Target, an RNA helicase from Enterococcaceae (possibly one domain): MSKKEKADTLEQSKEIEIINCGLIMPIAPMPGYTSNQFNDVKSILVDAIESIKDYNFKPRLVSDSKGEVDIIHKSIVNNIYDDQIVVVDISGKNGNVMLELGLRLAFDKPLVIIKDDKTDYMFDISMIEHINYPSDLRHNEIEIFKKKLVEKVVKTYKKSIDDSKYSPFLQHFQHIKVKGIGEQNIEQSQMLEIILAKISHIEDRTILQDKNLHDKVRINRNSVNFSTSPEPISKSEIIKHFTIGWDPSEIPNSIKDMKENETKYIRFISEINKIVFANAIHITDRMMASLLVEIKNSIL

Starting design, a 77-residue minibinder: MEETREERRERRERVRRRFILRRELLNLVFYLFGQKLIQKAAKGKIKKSVWDVFKENQDLIHKSKKLLEKQYEEELK

The predicted pose of the binder on its target:
């Protein structure tokens, strides 16, 4: 095929290719917000994104945020990872939205952040533009917002496919100073701010480790070490963790006992969650049952 | 032109650093979210048991890490 015919063929294929545009936004009512208002916002986003002629964007929700007790489903994680571009509405700083934003940022993939005029700007991610819209959805202002949104979505996606080194979030971390994270009562609206503070702390330590080779060994997160000893924590190491500073009454007798008396055992369950975090392990019911017996035997 | 030996080493190091940051971010996100839900379950504010919440969160962590590892292997090429 000639160079011109090949270029024309690629251009035509590009025009019909479906590009998923994930919408991460609140759906369930919150103080100051109704479900109808969120449905209206969704319609505005869909209309704006579908009006784009440069690409065949297919806008749709990545998640179902109905109800305050929902756990992120596995399909939602796939969508957040796979979608070529995502629009995130942080209005009201809904906890599920903030978690999904955090996941998208961790994947370091293209996104656009929007918010209404009642929601505070997130300074710690200022390298990502926040596009504002009026909370009362006033027509003239919404039309201006839709034009800004369309322009940003196209520009962000185009840059993501043109630039092999594209990194919308993580490339900016070498210059960000963040406050440390201590023990605290974590509100959903603060989750991303804590995540960003921790990320900047990790980045600062990584820079120091480039100058000092041995600091990597002292990080609780040794899971990033590509040396000859990247082995996961053993069952015996987990058992040893619970032999000092723990009273036998704080350790469940069985999984059944734990499930029936969760308030009694919350310290134990929280500590297991920390161990999972720090060591990237998967604890099955069989492993947990064995651990409970062995921990009890080791204390006694 | 083909990538020089030095350009390949620099690219692979950049990919490794980014993978490390992504993995630590995922761990932190799921830790904070899991702790929040565990606290809510313990207070009876969620219909799921604390153990069920822990197990579901652990499964999500595992799946998300597998996705990151796949991307890391592709980027190392």
């Amino acid at each position: 095929m000639s160079k011109k015919e090949k270029a024309d063929t690629l251009e035509q294929s590009k025009e019909i290719e479906i590009i998923n545009c994930g919408l991460i936004m609140p759906i369930a009512p919150m103080p100051g917000y109704t479900s109808n208002q969120f449905n209206d916002v969704k319609s505005i986003l869909v209309d704006a994104i579908e009006s784009i002629k440069d690409y065949n964007f297919k806008p749709r929700l990545v998640s179902d945020s109905k109800g305050e007790v929902d756990i992120i489903h596995k399909s939602i994680v796939n969508n957040i990872y796979d979608d070529q571009i995502v629009v995130v509405d942080i209005s009201g700083k809904n906890g599920n939205v903030m978690l999904e934003l955090g996941l998208r940022l961790a994947f370091d993939k293209p996104l656009v952040i929007i918010k209404d005029d009642k929601t505070d700007y997130m300074f710690d991610i200022s390298m990502i533009e926040h596009i504002n819209y009026p909370s009362d959805l006033r027509h003239n202002e919404i039309e201006i917002f839709k034009k800004k949104l369309v322009e940003k979505v196209v520009k962000t996606y185009k840059k993501s496919i043109d630039d092999s080194k594209y990194s919308p979030f993580l490339q900016h971390f070498q210059h960000i100073k963040v406050k440390g994270i201590g023990e605290q009562n974590i509100e959903q609206s603060q989750m991303l701010e804590i995540i960003l503070a921790k990320i900047s702390h990790i980045e600062d330590r990584t820079i120091l480790q480039d100058k000092n080779l041995h600091d990597k060994v002292r990080i609780n997160r040794n899971s990033v070490n590509f040396s000859t000893s990247p082995e996961p924590i053993s069952k015996s190491e987990i058992i040893k963790h619970f032999t000092i500073g723990w009273d036998p009454s704080e350790i469940p007798n069985s999984i059944k006992d734990m499930k029936e008396n969760e308030t009694k055992y919350i310290r134990f369950i929280s500590e297991i969650n920390k161990i999972v975090f720090a060591n990237a392990i998967h604890i099955t019911d069989r492993m947990m049952a064995s651990l409970l017996v062995e921990i009890k035997n080791s204390i006694l | 032109m083909e990538e020089t030996r030095e350009e390949r080493r620099e690219r692979r190091e950049r990919v490794r650093r980014r993978f490390i940051l992504r993995r630590e971010l995922l761990n932190l996100v799921f830790y904070l979210f899991g702790q929040k839900l565990i606290q809510k379950a313990a207070k009876g504010k969620i219909k799921k048991s604390v153990w069920d919440v822990f197990k579901e969160n652990q499964d999500l962590i595992h799946k998300s890490k597998k996705l990151l590892e796949k991307q890391y292997e592709e980027e190392l090429k």

The binder has two helices joined by a loop. Helix 1 lies across a largely nonpolar target surface that includes L99, G102, A106, I195 and F277. Helix 2 runs from the target's charged K259, E262 and D285 toward K74 and Y81.

All structures and binding changes here are computed predictions, not measurements. Substituted residues always belong to the binder, and their contact partners to the target. The starting design is the current lead until a mutant outperforms it.

## Mutant 1

What do R17→N, I20→Y, L28→V and K40→N do in helix 1?

Result: Predicted affinity falls. In the current lead, L28 rests against target I195, K198 and F277, and I20 against F226. A shorter valine may underfill its site, but the mutant cannot be placed reliably, so the cause is uncertain.

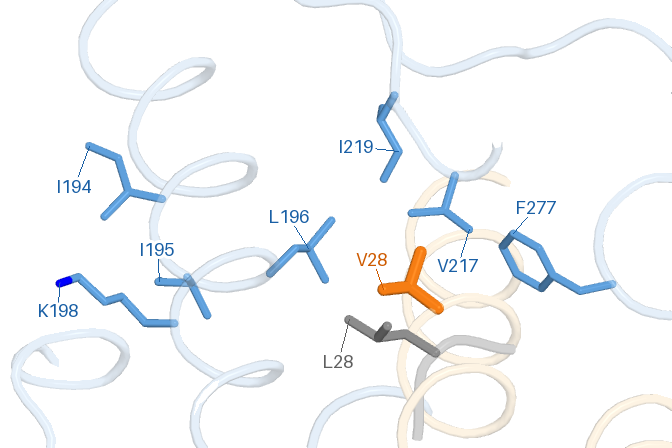
L28→V, with the old side chain gray, the new one orange, and target residues including I195, K198 and F277 blue. Each close-up shows one of several predicted models, with close polar atoms joined by dashes; a bond that most other predictions lack is treated as absent in the text.

## Mutant 2

How does the binder respond to R22→G, N27→Y, F33→L and D59→G?

Result: Predicted binding is about unchanged, and the current lead stays. Glycine at 22 gives up a salt bridge to target D108. Further along helix 1, Y27 meets target A280 instead of F277, while L33 keeps L99 and adds I72. Binder D59 had little contact to lose. Gains and losses may cancel.

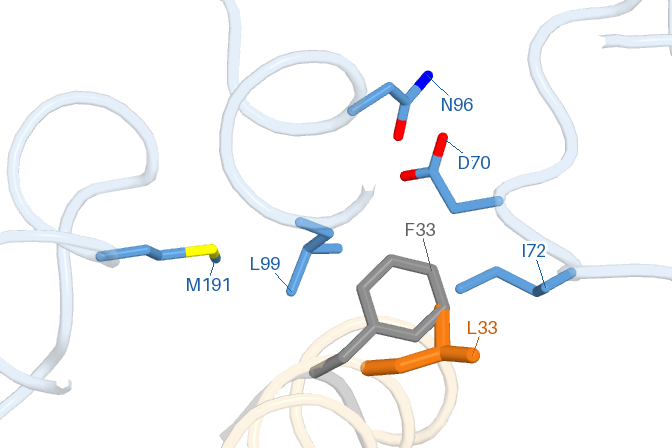
F33→L near target I72, N96 and L99.

## Mutant 3

What follows from L32→F and G34→S in helix 1, with V50→H and F54→W in helix 2?

Result: Computed binding goes down. Binder L32, V50 and F54 normally fit against target M191, I269 and I272, respectively. Every substitution adds bulk, which suggests crowding, though no dependable structure confirms it.

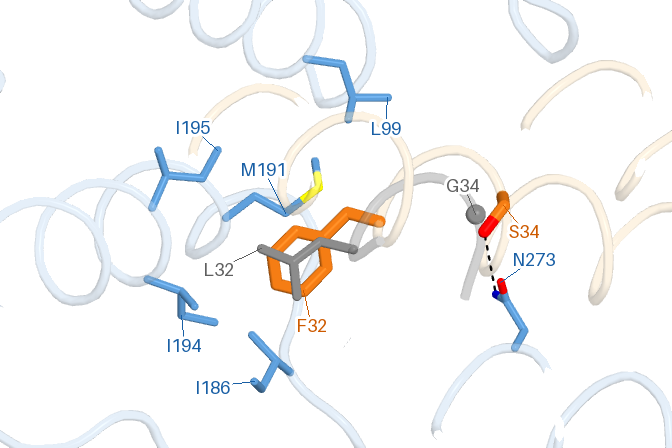
L32→F and G34→S near target I186, M191 and N273.

## Mutant 4

How do Y31→D, F33→L, V50→Y and L67→M fare together?

Result: This mutant underperforms in silico, and its new contacts are unresolved. Aspartate replaces a helix 1 ring lying against target K274 and F277, and tyrosine may be too large beside target E262 and I269. Either could contribute.

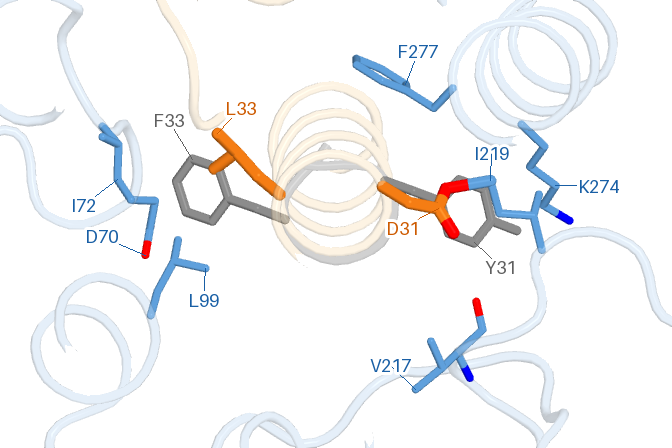
F33→L and Y31→D near target L99, K274 and F277.

## Mutant 5

What if helix 1 takes L26→Y, N27→F, Y31→I and F33→L?

Result: Predicted binding is reduced. The original residues contact target A106 and F107 (position 26), F277 (27 and 31) and L99 (33). The replacements are largely hydrophobic, so shape may matter, but their placement is too uncertain to tell.

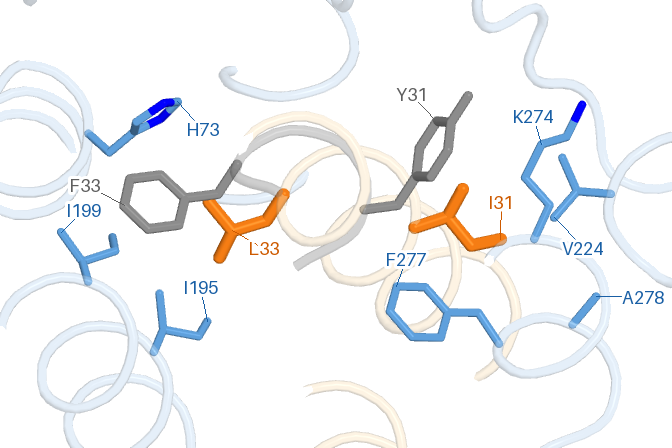
F33→L and Y31→I near target I195, K274 and F277.

## Mutant 6

Which way do R17→T, Y31→M, K65→L and Q71→F move the prediction?

Result: They are predicted to impair binding, and no trustworthy complex emerges. Binder R17 and K65 only graze the target, so the likelier causes are losing the Y31 ring beside target F277 or altering helix 2's contact with target Y81.

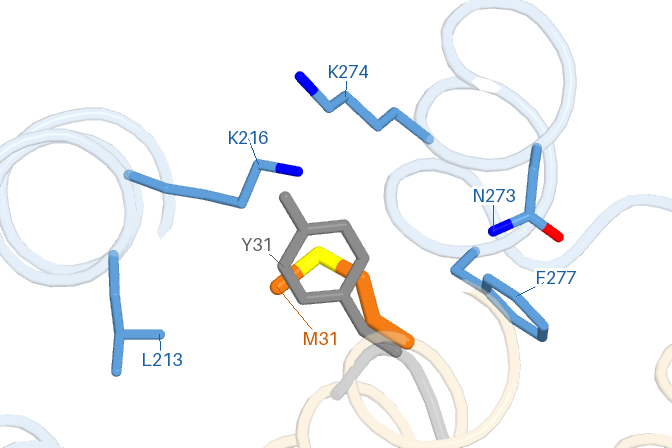
Y31→M near target N273, K274 and F277.

## Mutant 7

What is the effect of L21→H, L28→Y, F30→Q and I38→M in helix 1?

Result: Predicted affinity falls. Binder L21 and F30 cover target I202 and L103, nonpolar surfaces that polar replacements may suit poorly. The packing of binder L28 and I38 could also suffer, but the mutant's orientation is unclear.

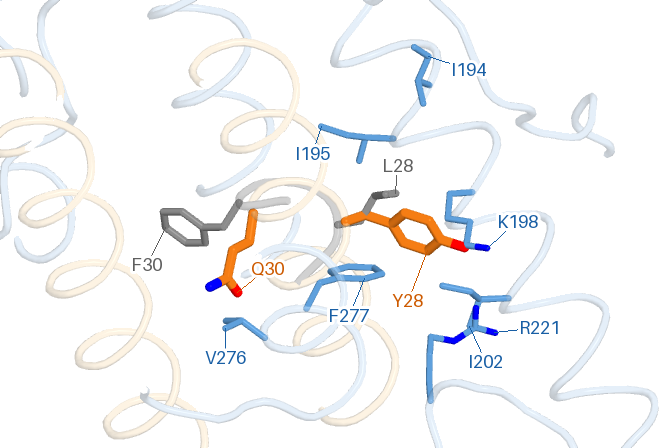
L28→Y and F30→Q, laid onto the current lead's pose, near target I195, K198 and F277.

## Mutant 8

How do R14→K, R18→V, L25→V and L68→R compare with the current lead?

Result: Computed binding goes down. In helix 1, L25 nestles among target L105, A106, I195 and I199, while R18 lies along L170. Valines may fall short of both surfaces, although there are no reliable new contacts to check.

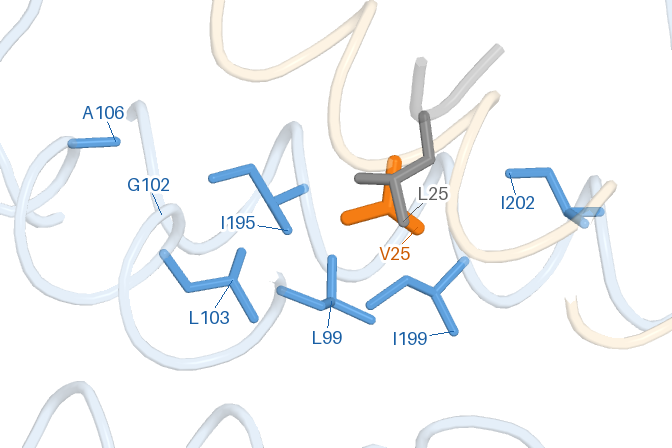
L25→V near target A106, I195 and I199.

## Mutant 9

What happens with I20→E, L25→I and F33→Y in helix 1, plus K63→F in helix 2?

Result: Predicted affinity rises sharply, and this mutant becomes the current lead. Y33 keeps target L99, adds I71 and I72, and hydrogen-bonds to the I72 backbone. Tyrosine seems suited here because it offers both a ring and a hydroxyl. F63 trades a hydrogen bond to target N78 for broader packing across K74, V77 and N78.

The binder also shifts, with I25 against target A106 and L192, and position 20 releasing F226. No single substitution can be given the credit.

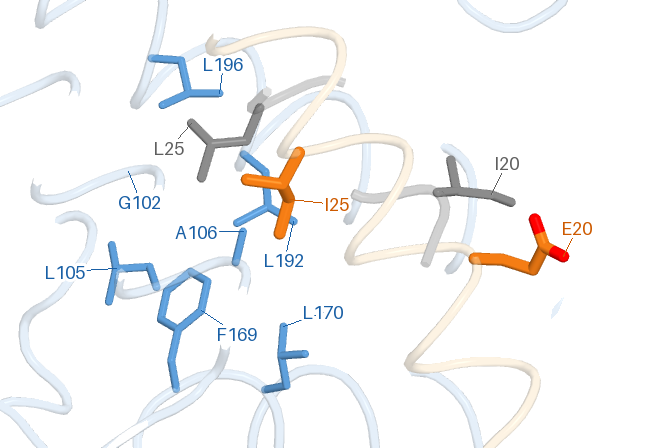
L25→I and I20→E near target A106, F169 and L192.

## Mutant 10

What comes of adding R16→E, V29→A, W51→Y and N57→Y?

Result: Predicted binding is improved, and all four carry forward into the current lead. In helix 2, Y57 lies against target I71 and N273, where asparagine only brushed N273. Y51 retains tryptophan's hydrogen bond to target D285 and adds packing with I255 and D285.

In helix 1, A29 keeps target G102 but gives up L99 and L103, while position 16 stays off the interface. The added aromatic packing plausibly helps, though it is not tested alone.

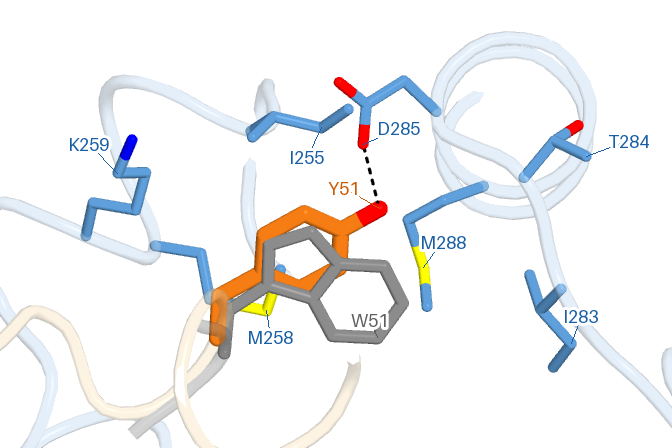
W51→Y near target I255, M258, D285 and M288.

## Mutant 11

How does the current lead respond to R22→H, N27→I, K47→T and L67→F?

Result: Computed binding goes down steeply. Histidine is unlikely to preserve R22's salt bridge to target D108, and phenylalanine may crowd target Y81 and F107. Neither explanation is secure: the complex is poorly defined, and mutant 2 loses that bridge without net cost.

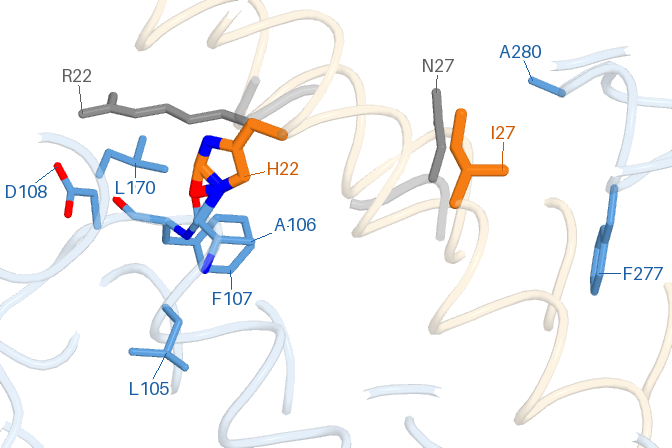
R22→H and N27→I near target D108, L170 and F277.

## Mutant 12

What do K36→D, I46→G, K48→I and Q71→R bring?

Result: The mutant underperforms badly in silico. Loop positions 46 and 48 both release target D70, and position 36 loses its hydrogen bond to N96. In helix 2, R71 bonds to the target D108 backbone but sits close to K109. Lost anchoring and charge repulsion probably combine.

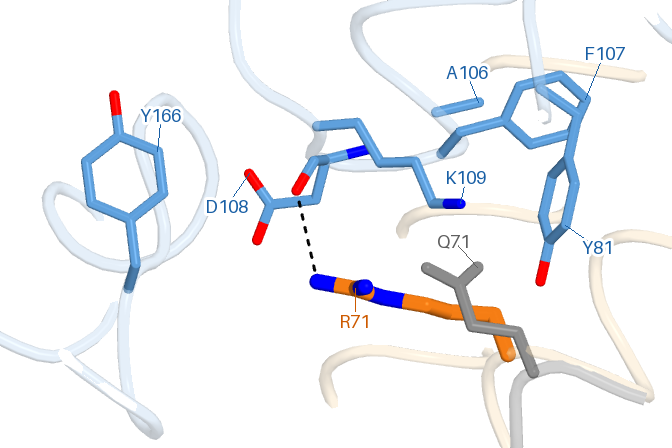
Q71→R near target Y81, D108 and K109.

## Mutant 13

Where do R17→H, A29→L, Y33→L and K48→Y leave the design?

Result: Predicted affinity falls a long way. L33 keeps target L99 but cannot make tyrosine's hydrogen bonds to I72 and N96. L29 touches more of the target, yet its bulk beside G102 may drive the accompanying shift of the binder. The loop loses its backbone bonds to target D70, and new contacts from binder H17 and Y48 do not compensate.

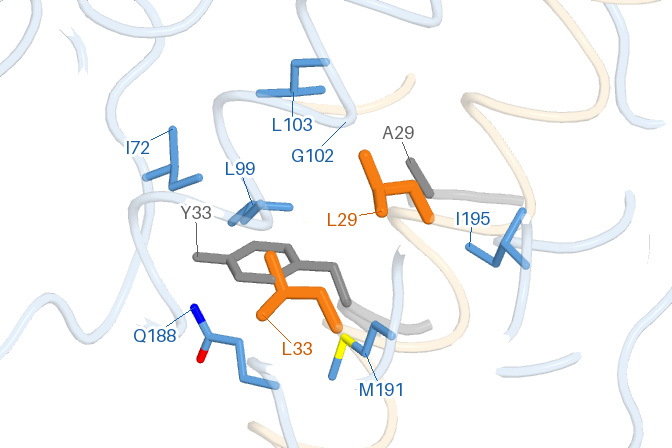
Y33→L and A29→L near target I72, L99 and G102.

## Mutant 14

What is predicted for E24→F, Y33→K, I46→V and F63→V?

Result: Predicted binding is greatly reduced. K33 lies along target G95 and L99 without tyrosine's hydrogen bonds. The smaller V46 and V63 lose target D70 and N78, respectively, and the binder moves. These losses appear to outweigh F24's new contact with target V178.

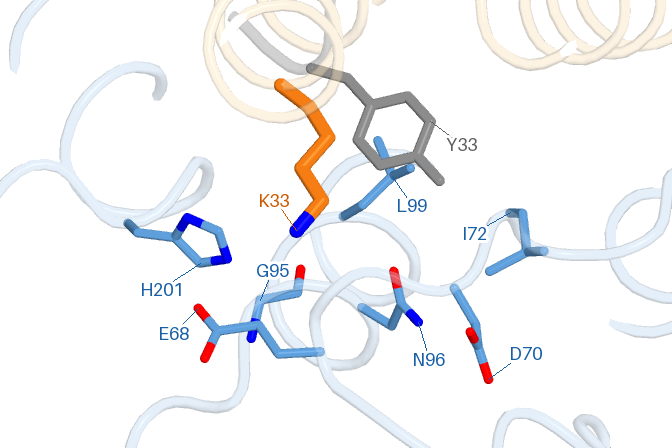
Y33→K near target I72, G95, N96 and L99.

## Mutant 15

How do E16→R, K47→G, V50→A and S64→A perform?

Result: Computed binding goes down markedly. At the start of helix 2, A50 keeps its backbone bond to target E262 but no longer reaches I269. G47 loses the backbone bond to target D70, perhaps because glycine loosens the loop, and the binder shifts. Positions 16 and 64 have little or no contact either way.

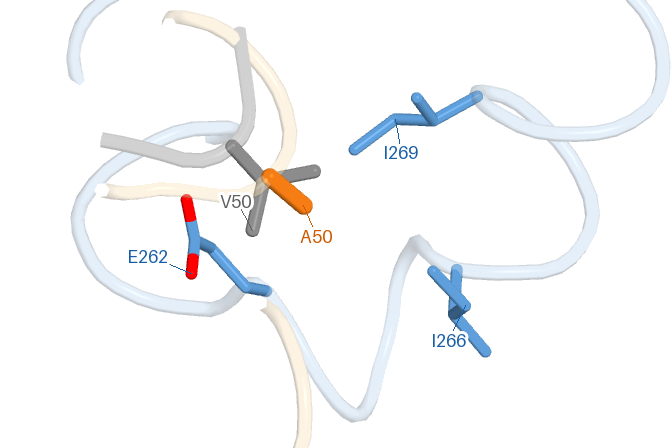
V50→A near target E262, I266 and I269.

## Mutant 16

What changes with R22→S, N27→F, Q39→R and K65→L?

Result: The set is predicted to impair binding severely. S22 hydrogen-bonds to the target A106 backbone but gives up D108 and L170, while F27 adds A280. Binder A29, F30 and Y33 lose packing with target G102, L99 and I71, respectively. Since mutant 2 tolerates glycine at 22, this wider loosening of helix 1 may matter more than the salt bridge.

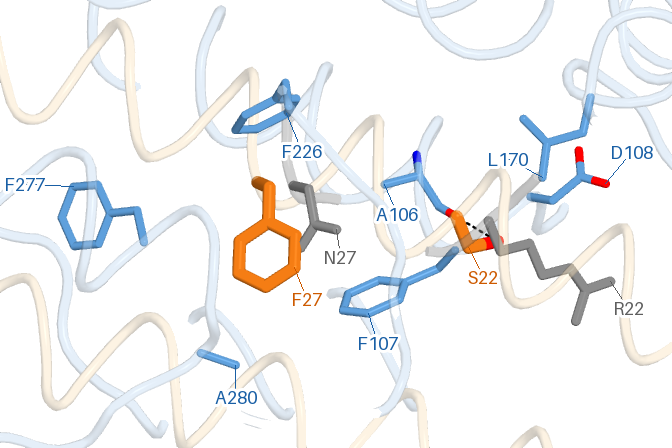
R22→S and N27→F near target A106, D108 and F277.

## Mutant 17

What about I46→L and S49→F in the loop, with F54→M and Y57→F in helix 2?

Result: Predicted affinity falls substantially. M54 retains target N273 but loses I272 and V276, suggesting that a flexible chain covers this patch less well than a ring. F49 exchanges serine's hydrogen bond to target E262 for packing, F57 swaps N273 for F277, and L46 stays on D70. Their separate effects are unknown.

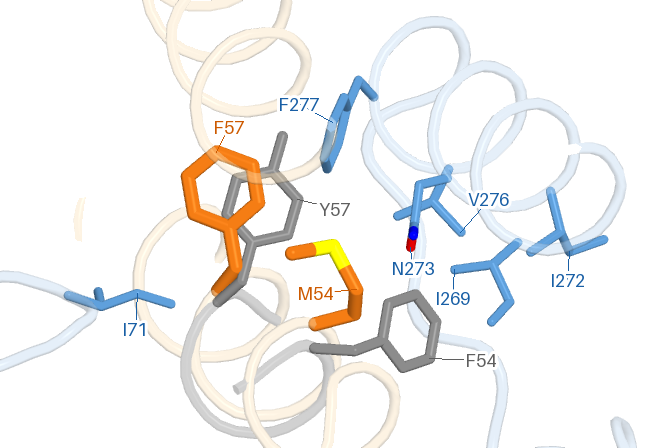
F54→M and Y57→F near target I71, I272, N273 and V276.

## What the target wants

The best design is mutant 10, carrying R16→E, I20→E, L25→I, V29→A, F33→Y, W51→Y, N57→Y and K63→F. Its predicted binding is far stronger than the starting design's, and its interface is modelled with confidence.

Final sequence: MEETREERRERRERVERRFELRREILNLAFYLYGQKLIQKAAKGKIKKSVYDVFKEYQDLIHFSKKLLEKQYEEELK

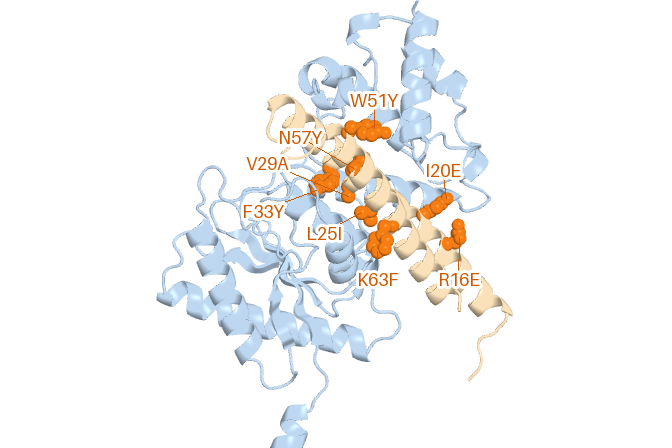
The final complex, with the target pale blue, the binder pale orange, and side chains that differ from the start as orange spheres.

Because substitutions come in groups, preferences at single positions are inferences. On helix 1, the predictions favor aliphatic side chains at 25, 28 and 32 against target A106, I195 and M191, a small residue at 29 opposite G102, and rings at 30 and 31. Tyrosine at 33 combines packing on target L99 with hydrogen bonds to I72 and N96.

In the loop, they favor I46, K47 and K48 holding target D70, and serine at 49 bonding to E262. On helix 2, they favor valine at 50 and a series of aromatics: Y51 by target M258 and D285, F54 on I272 and V276, Y57 on I71 and N273, and F63 on K74 and V77.

The predictions disfavor combinations that put glycine at 46 or 47, replace Y33, shrink or enlarge V50 and F54, or place a positive charge at 71 beside target K109.